Biochemist: The target is an OmpR/PhoB-type domain-containing protein from Streptococcus: MDLGDLVIYHVTHEVHIGDRSLELTVKSFELLWILASNPERAFSKTELYEKVWQEEYVDDSNTLNVHIYALRQELTKYTNSNTPAIKTVWGLGYKMERPRD

The starting binder is a nanobody, numbered sequentially along its chain: QVQLQESGGGLVQAGGSLRLSCAVSGSTFPIIFTDWYRQAPGKQRELVASLEGTGIADYADSVKGRFTITRDNAKNTVYLQMNSLKPEDTAVYYCHARSFDLSRYTLGGEYWGQGTQVTVSS

Folding the sequences together gives this model.
């Protein structure tokens, strides 16, 4: 699956930005896959957490927020890439924006 | 221990500007989220501006285009530039910060300042 310079191979759990390979935890990979497979779709924190962790969301855990932050760091680590951004949806959760043309 | 010290509040005429500062000291883990909240008398505390990590900023609709949140990593200080101030912006403004322990993927800590008063006269 391609989204700008982001390329994800779900079967092998491989992620690339251009010719660079990203090292992601299993949870960060699954978050990326869900978000990147549904660009522009807003996901609630509850929805993302329960899809990836397969357990009931606890509002004050910050577990999801830490993983999203770490994933954003990896996605923005390299300059000169047309990489999609993970946006915070104020009061709800997160979405992936389509990359710029 | 971690301390958040706000400054820069005061009295200003409508249309004027203020810059709030929040100096963060004593944190063992990197401060990742920094936010500004405000609370007017008789109202609930509301989120005004949020800054995440690499400079991803977001704002409440009521302040978009007028307020700007920034961070000076060298000074470990967060700023809220408030332009085109309105009497409705009168409130106590609170700095809020969260640190992350990225080796364990957990919250490192969550901290609040004591607040600084902003008063906008008409």
């Amino acid at each position: 699956m391609d989204l700008g310079d982001l390329v994800i191979y779900h079967v092998t759990h491989e992620v690339h930005i251009g010719d660079r390979s990203l090292e992601l935890t299993v949870k960060s990979f699954e978050l990326l896959w869900i978000l990147a497979s549904n660009p522009e779709r807003a996901f609630s924190k509850t929805e993302l957490y329960e899809k990836v962790w397969q357990e009931e969301y606890v509002d004050d855990s910050n577990t999801l927020n830490v993983h999203i932050y770490a994933l954003r760091q990896e996605l923005t680590k390299y300059t000169n890439s047309n990489t999609p951004a993970i946006k915070t949806v104020w009061g709800l959760g997160y979405k992936m924006e389509r990359p710029r043309d | 221990q971690v301390q958040l010290q706000e400054s820069g509040g005061g009295l200003v005429q409508a249309g004027g500007s203020l810059r709030l500062s929040c100096a963060v000291s004593g944190s063992t883990f990197p401060i990742i989220f920094t936010d500004w909240y405000r609370q007017a008398p008789g109202k609930q505390r509301e989120l005004v501006a949020s800054l995440e990590g690499t400079g991803i900023a977001d704002y409440a609709d009521s302040v978009k285009g007028r307020f700007t949140i920034t961070r000076d990593n060298a000074k470990n200080t967060v700023y809220l530039q408030m332009n085109s101030l309105k009497p409705e912006d009168t409130a106590v403004y609170y700095c809020h910060a969260r640190s992350f322990d990225l080796s364990r993927y957990t919250l490192g800590g969550e901290y609040w300042g004591q607040g600084t008063q902003v008063t906008v006269s008409s």

Where do they meet?

Structural biologist: Mainly along the target's helical surface from N62 to T76, with T88 and Y94 in strands and T25 and W90 in loops. The binder's CDR3 covers target N62 through A70, while in CDR2, E52 forms a salt bridge with target R72 and D58 rests on target W90. All structures and outcomes here are computed predictions for the interface, not measurements.

Biochemist: Call the best design so far the template. Where does L102M+G108K+E110Q land relative to the starting one?

Structural biologist: Above it in predicted binding, so it becomes the template. In CDR3, flexible M102 keeps leucine's contact with target Y69 and adds V66, plausibly fitting that hydrophobic patch better. Q110 grazes target N62, and K108 makes no lasting contact. Binder T54 gains target Q73, while F100 trades target N65 and Y69 for N62. No single mutation can take the credit.

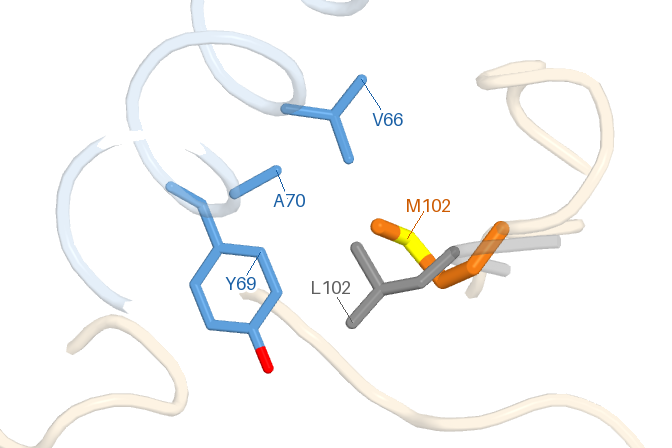
L102M beside target V66, Y69 and A70, with the old side chain gray, the new orange and target residues blue. Here and below, any dashes link polar atoms that lie close in one sampled model; a bond that most other predictions lack is treated as absent in the text.

Biochemist: What would you anticipate from Y59W+F100I+Y105H+L107Q?

Structural biologist: A steep predicted decline, with no reliable placement of the binder. Y105 spans target T25, V66, H67 and A70 in the template, and F100 covers N62 and V66. Shrinking both rings' positions to smaller side chains may sacrifice that coverage.

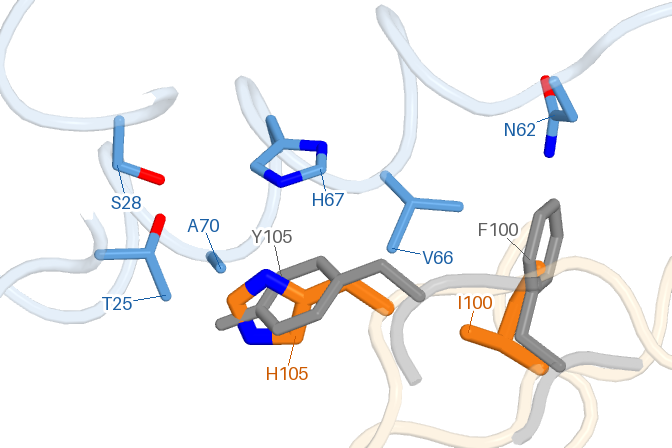
Y105H and F100I near target T25, N62, V66 and H67.

Biochemist: Does E52N+G53Q+T54V+Y59I strengthen the binder's hold?

Structural biologist: No, predicted binding is far weaker and the pose uncertain. These CDR2 mutations remove the charge pairing with target R72 and enlarge G53 beside target Y69, but their effects cannot be separated.

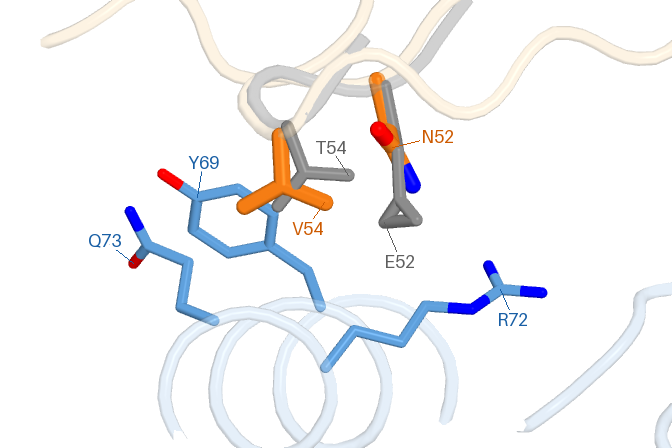
T54V and E52N overlaid on the template's pose, near target Y69, R72 and Q73.

Biochemist: Would L107W disrupt binding?

Structural biologist: Yes, severely in the prediction, which settles on no clear arrangement. Binder L107 lies against target N62, and tryptophan's double ring is probably too bulky there.

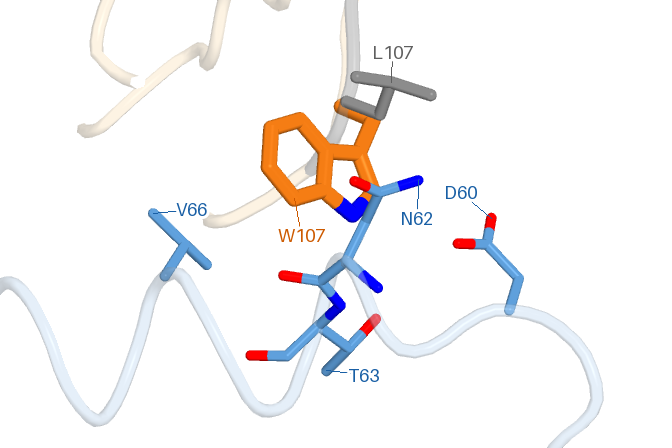
L107W overlaid on the template's pose, near target D60, N62 and V66.

Biochemist: How does F33Y+G53Y+L107F alter the interaction?

Structural biologist: It is predicted to be greatly diminished, with no dependable docking. In CDR1, F33 nestles against target N65, V66 and Y69. An added hydroxyl there, or a ring replacing G53, could crowd the helix.

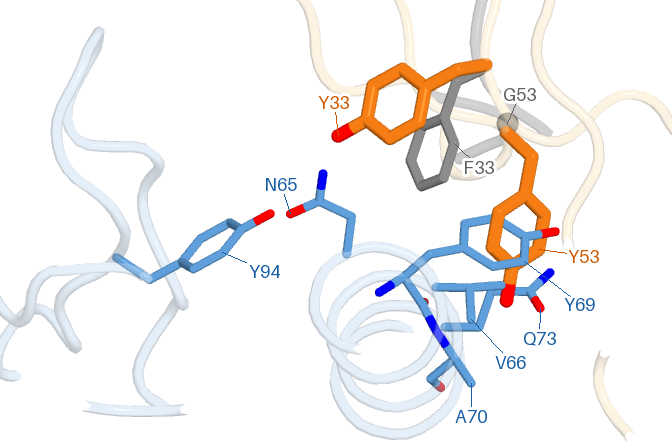
F33Y and G53Y overlaid on the template's pose, near target N65, V66 and Y69.

Biochemist: Where does R98K land?

Structural biologist: On par in predicted binding, so the template stays. Lysine preserves arginine's hydrogen bond to target N62 and also packs against it. Either long, positive donor seems to serve.

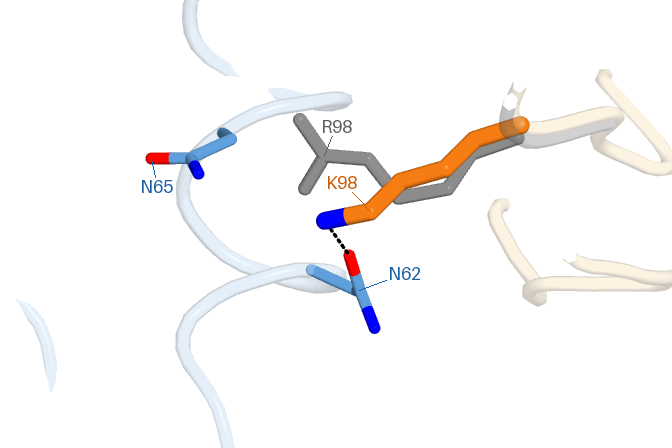
R98K beside target N62 and N65.

Biochemist: What do you expect of Y59F+R98W+L107H+Q110Y?

Structural biologist: A large predicted decline, leaving the binder's position unresolved. Binder residues 98, 107 and 110 all meet target N62 in the template. Three rings may overcrowd that spot and spoil its hydrogen bond.

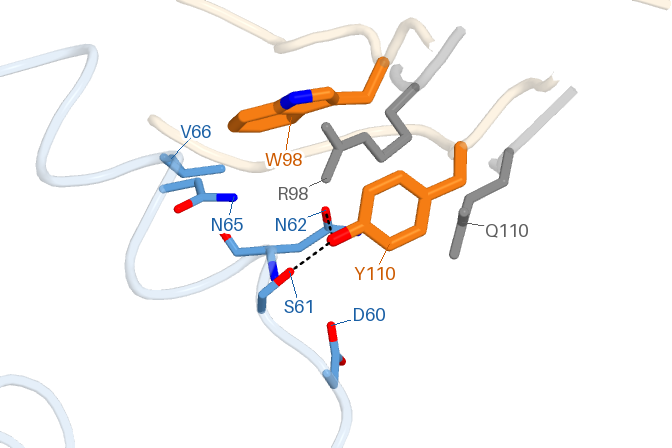
R98W and Q110Y near target D60, N62 and N65.

Biochemist: Does Y105W tighten the grip?

Structural biologist: No, modelled binding falls sharply and no convincing complex emerges. Tyrosine fits among target T25, V66, H67 and A70, so the larger ring, which also lacks the hydroxyl, is presumably a poor match.

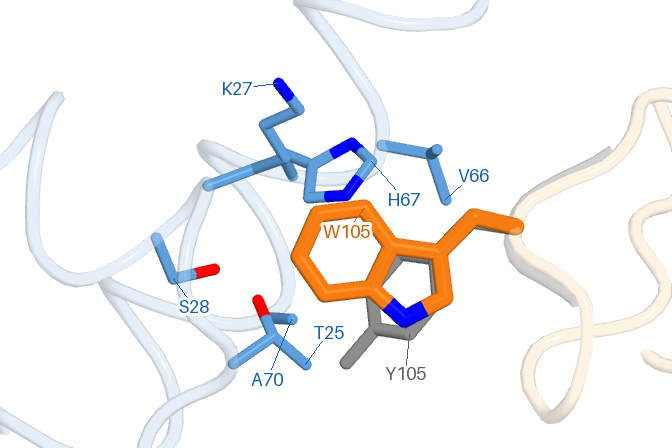
Y105W overlaid on the template's pose, near target T25, V66, H67 and A70.

Biochemist: Would S50W+E52L+F100W upset binding?

Structural biologist: Yes, the predicted loss is large and the pose doubtful. Small S50 only brushes target W90, and F100 already sits against target N62 and V66, so tryptophans may not fit. Leucine also cannot pair with target R72.

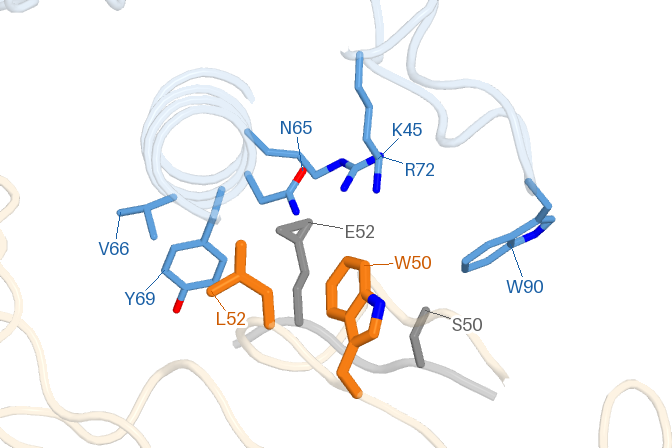
E52L and S50W near target Y69, R72 and W90.

Biochemist: What does E52F+G53N+Y105W+L107M do to the interaction?

Structural biologist: It greatly weakens it in the model, with no trustworthy placement. Y105W does that alone, so we learn little about the other mutations.

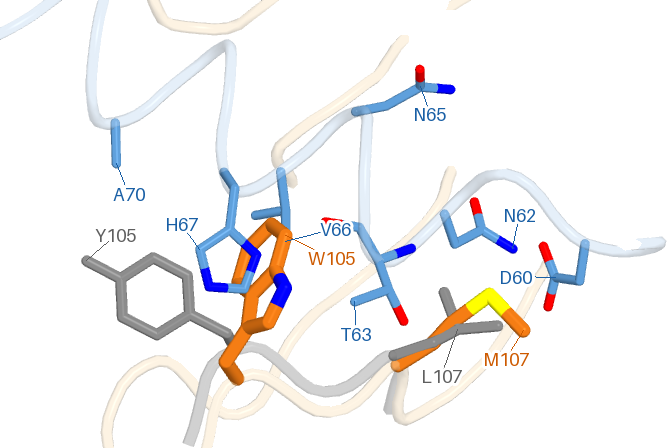
Y105W and L107M overlaid on the template's pose, near target N62, V66 and H67.

Biochemist: How does I56W compare with the template?

Structural biologist: About level in predicted binding, and it is not retained. The CDR2 tryptophan keeps isoleucine's contact with target R72 and reaches K87. There is apparently room for a large ring, though added contact brings no clear gain.

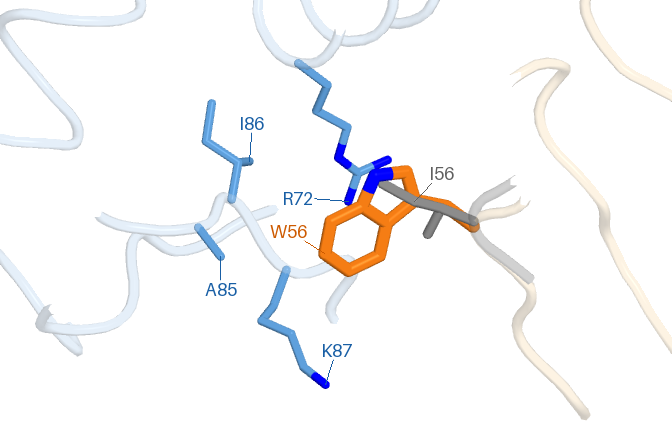
I56W beside target R72 and K87.

Biochemist: What would you anticipate from S50K+E52R+Y59F?

Structural biologist: A major predicted decline, without a well-defined complex. Binder residue 52 turns from a salt-bridge partner of target R72 into a like charge, and K50 adds another nearby, so repulsion is a plausible cause.

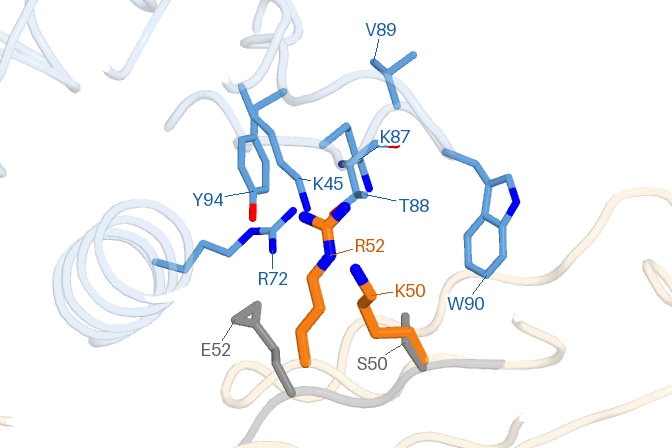
E52R and S50K overlaid on the template's pose, near target K45, R72 and W90.

Biochemist: Does T54P+M102L+L107F strengthen binding?

Structural biologist: No, it is predicted to weaken, though the binder stays docked. P54 gives up threonine's contacts with target Y69 and Q73, and L102 loses target V66, either of which could matter. F107 still meets target N62, suggesting that a single ring can fit there.

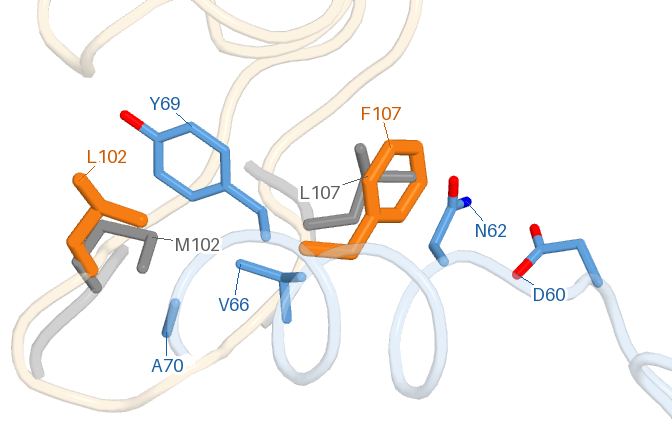
M102L and L107F near target N62, V66 and Y69.

Biochemist: Would Y59L disrupt binding?

Structural biologist: No, it enhances predicted binding and joins the template. Tyrosine and leucine alike only skim target W90 from CDR2, so the contacts do not explain the gain.

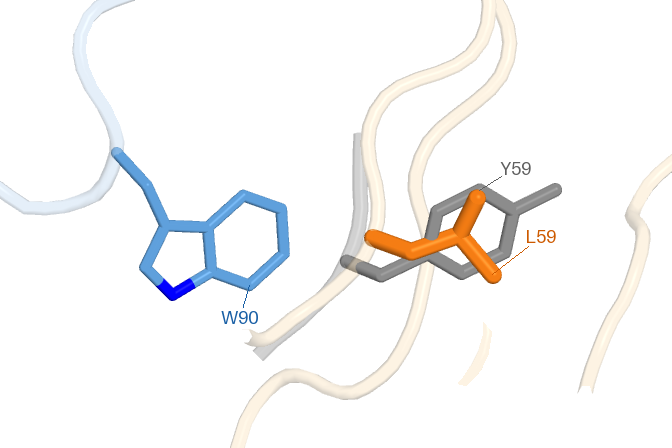
Y59L beside target W90.

Biochemist: How does T28I+I56W+T106I alter the interaction?

Structural biologist: It is essentially unaltered in the prediction, so the template stands. Binder residues 28 and 106 make no steady contact before or after. W56 keeps target R72 and adds A85 and K87, again without evident benefit.

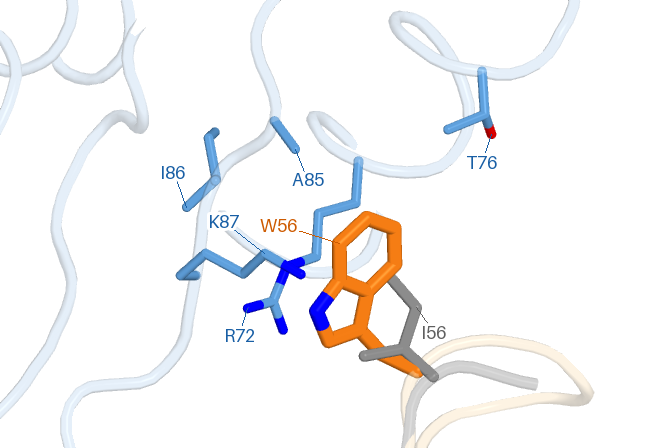
I56W near target R72, A85 and K87.

Biochemist: Where does F33P+G53S+T54I land?

Structural biologist: Far below in predicted binding, and its orientation is unclear. Proline removes the F33 ring from target N65, V66 and Y69 and may distort CDR1. The CDR2 mutations beside target Y69 could contribute too.

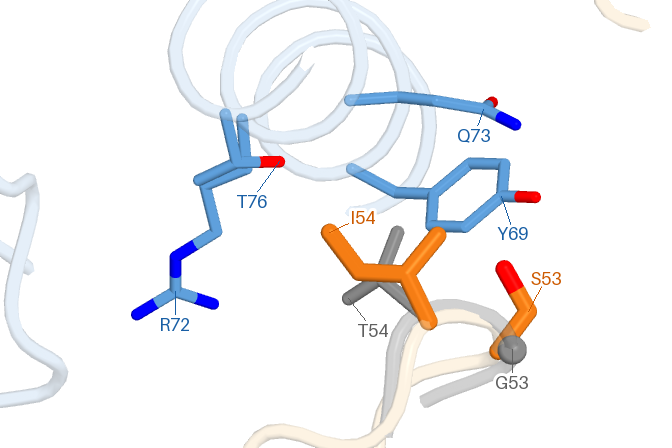
T54I and G53S overlaid on the template's pose, near target Y69, R72 and Q73.

Biochemist: What do you expect of E52D+L59P+Q110H?

Structural biologist: A sharp predicted drop, with no credible pose. Aspartate keeps the charge but has less reach toward target Y69 and R72, while proline may bend the backbone next to binder D58. The cause remains open.

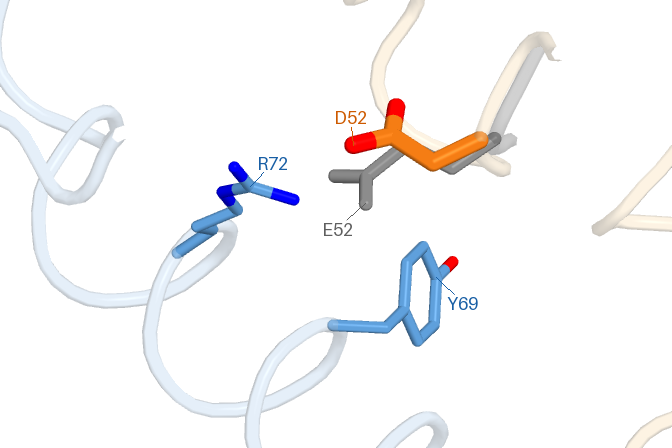
E52D overlaid on the template's pose, near target Y69 and R72.

Biochemist: Does E52H+G55T+I56W+R98K strengthen the hold?

Structural biologist: Yes, predicted binding improves, and this candidate becomes the template. H52 forgoes the salt bridge, only lightly touching target N65, Y69, R72 and Y94. W56 now lies across target Y69, R72 and Q73, while binder T54 loses Y69 and Q73. T55 has no stable contact, and K98 keeps the hydrogen bond to target N62. I56W and R98K were each neutral alone, so the gain may depend on the rearranged CDR2.

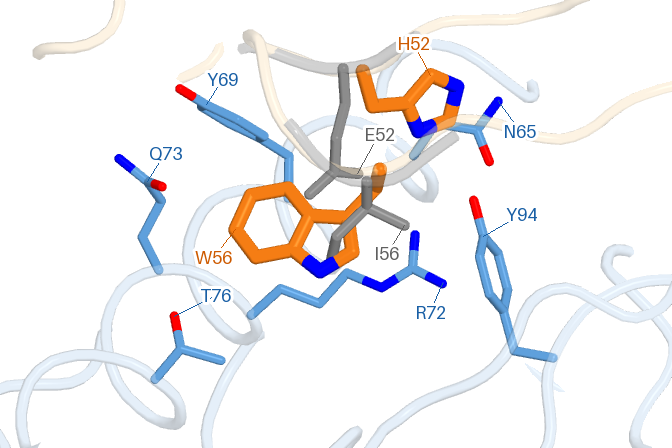
I56W and E52H near target Y69, R72, Q73 and Y94.

Biochemist: Would G53K+D58W+L59N disrupt binding?

Structural biologist: Yes, badly in the model, which cannot place the binder with confidence. D58 hydrogen-bonds to target T88 and rests against W90, an arrangement tryptophan is unlikely to reproduce. Lysine may also crowd target Y69.

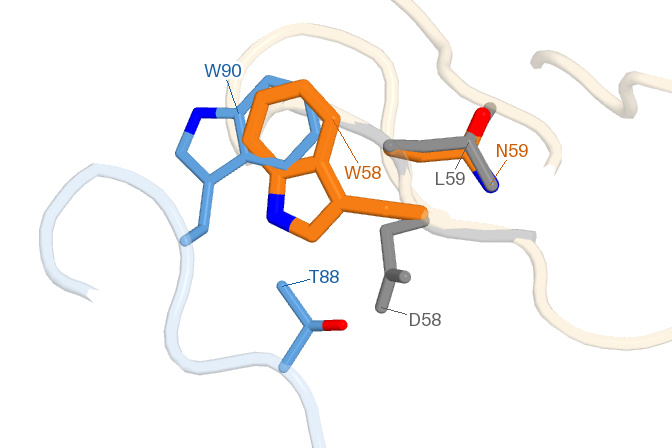
D58W and L59N overlaid on the template's pose, near target T88 and W90.

Biochemist: Which design is best overall?

Structural biologist: The one carrying E52H+G55T+I56W+Y59L+R98K+L102M+G108K+E110Q. It has a confidently modelled interface and far better predicted binding than the start: QVQLQESGGGLVQAGGSLRLSCAVSGSTFPIIFTDWYRQAPGKQRELVASLHGTTWADLADSVKGRFTITRDNAKNTVYLQMNSLKPEDTAVYYCHAKSFDMSRYTLKGQYWGQGTQVTVSS

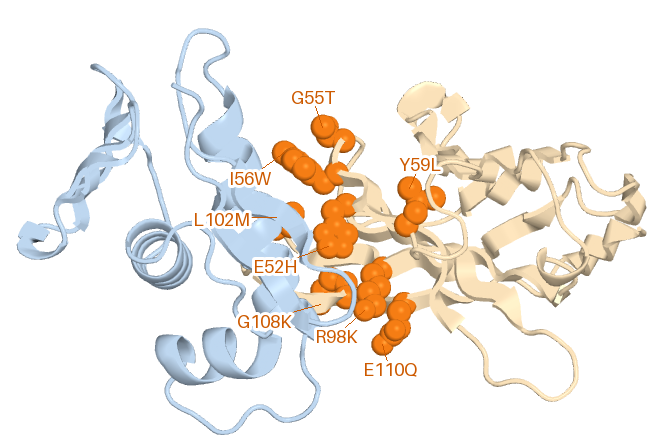
The final complex, with the target pale blue, the binder pale orange and side chains that differ from the start as orange spheres.

Biochemist: So what does this target want from a binder?

Structural biologist: The predictions favor hydrophobic and aromatic coverage of target V66 and Y69, shared among binder I32, F33, W56, F100 and M102, with tyrosine at 105 bridging target T25 and the helix. Target N62 suits a long hydrogen-bond donor at binder 98, lysine or arginine, beside a moderate hydrophobe at 107. Binder D58 supplies an acceptor for target T88 and joins framework L47 and A60 around target W90. Leucine is preferred to tyrosine at binder 59, and the salt bridge from 52 is dispensable in the final CDR2.

They disfavor tryptophan at binder 105 or 107. Replacing G53, adding prolines or putting arginine at 52 also looks risky, although those mutations appear only in combinations.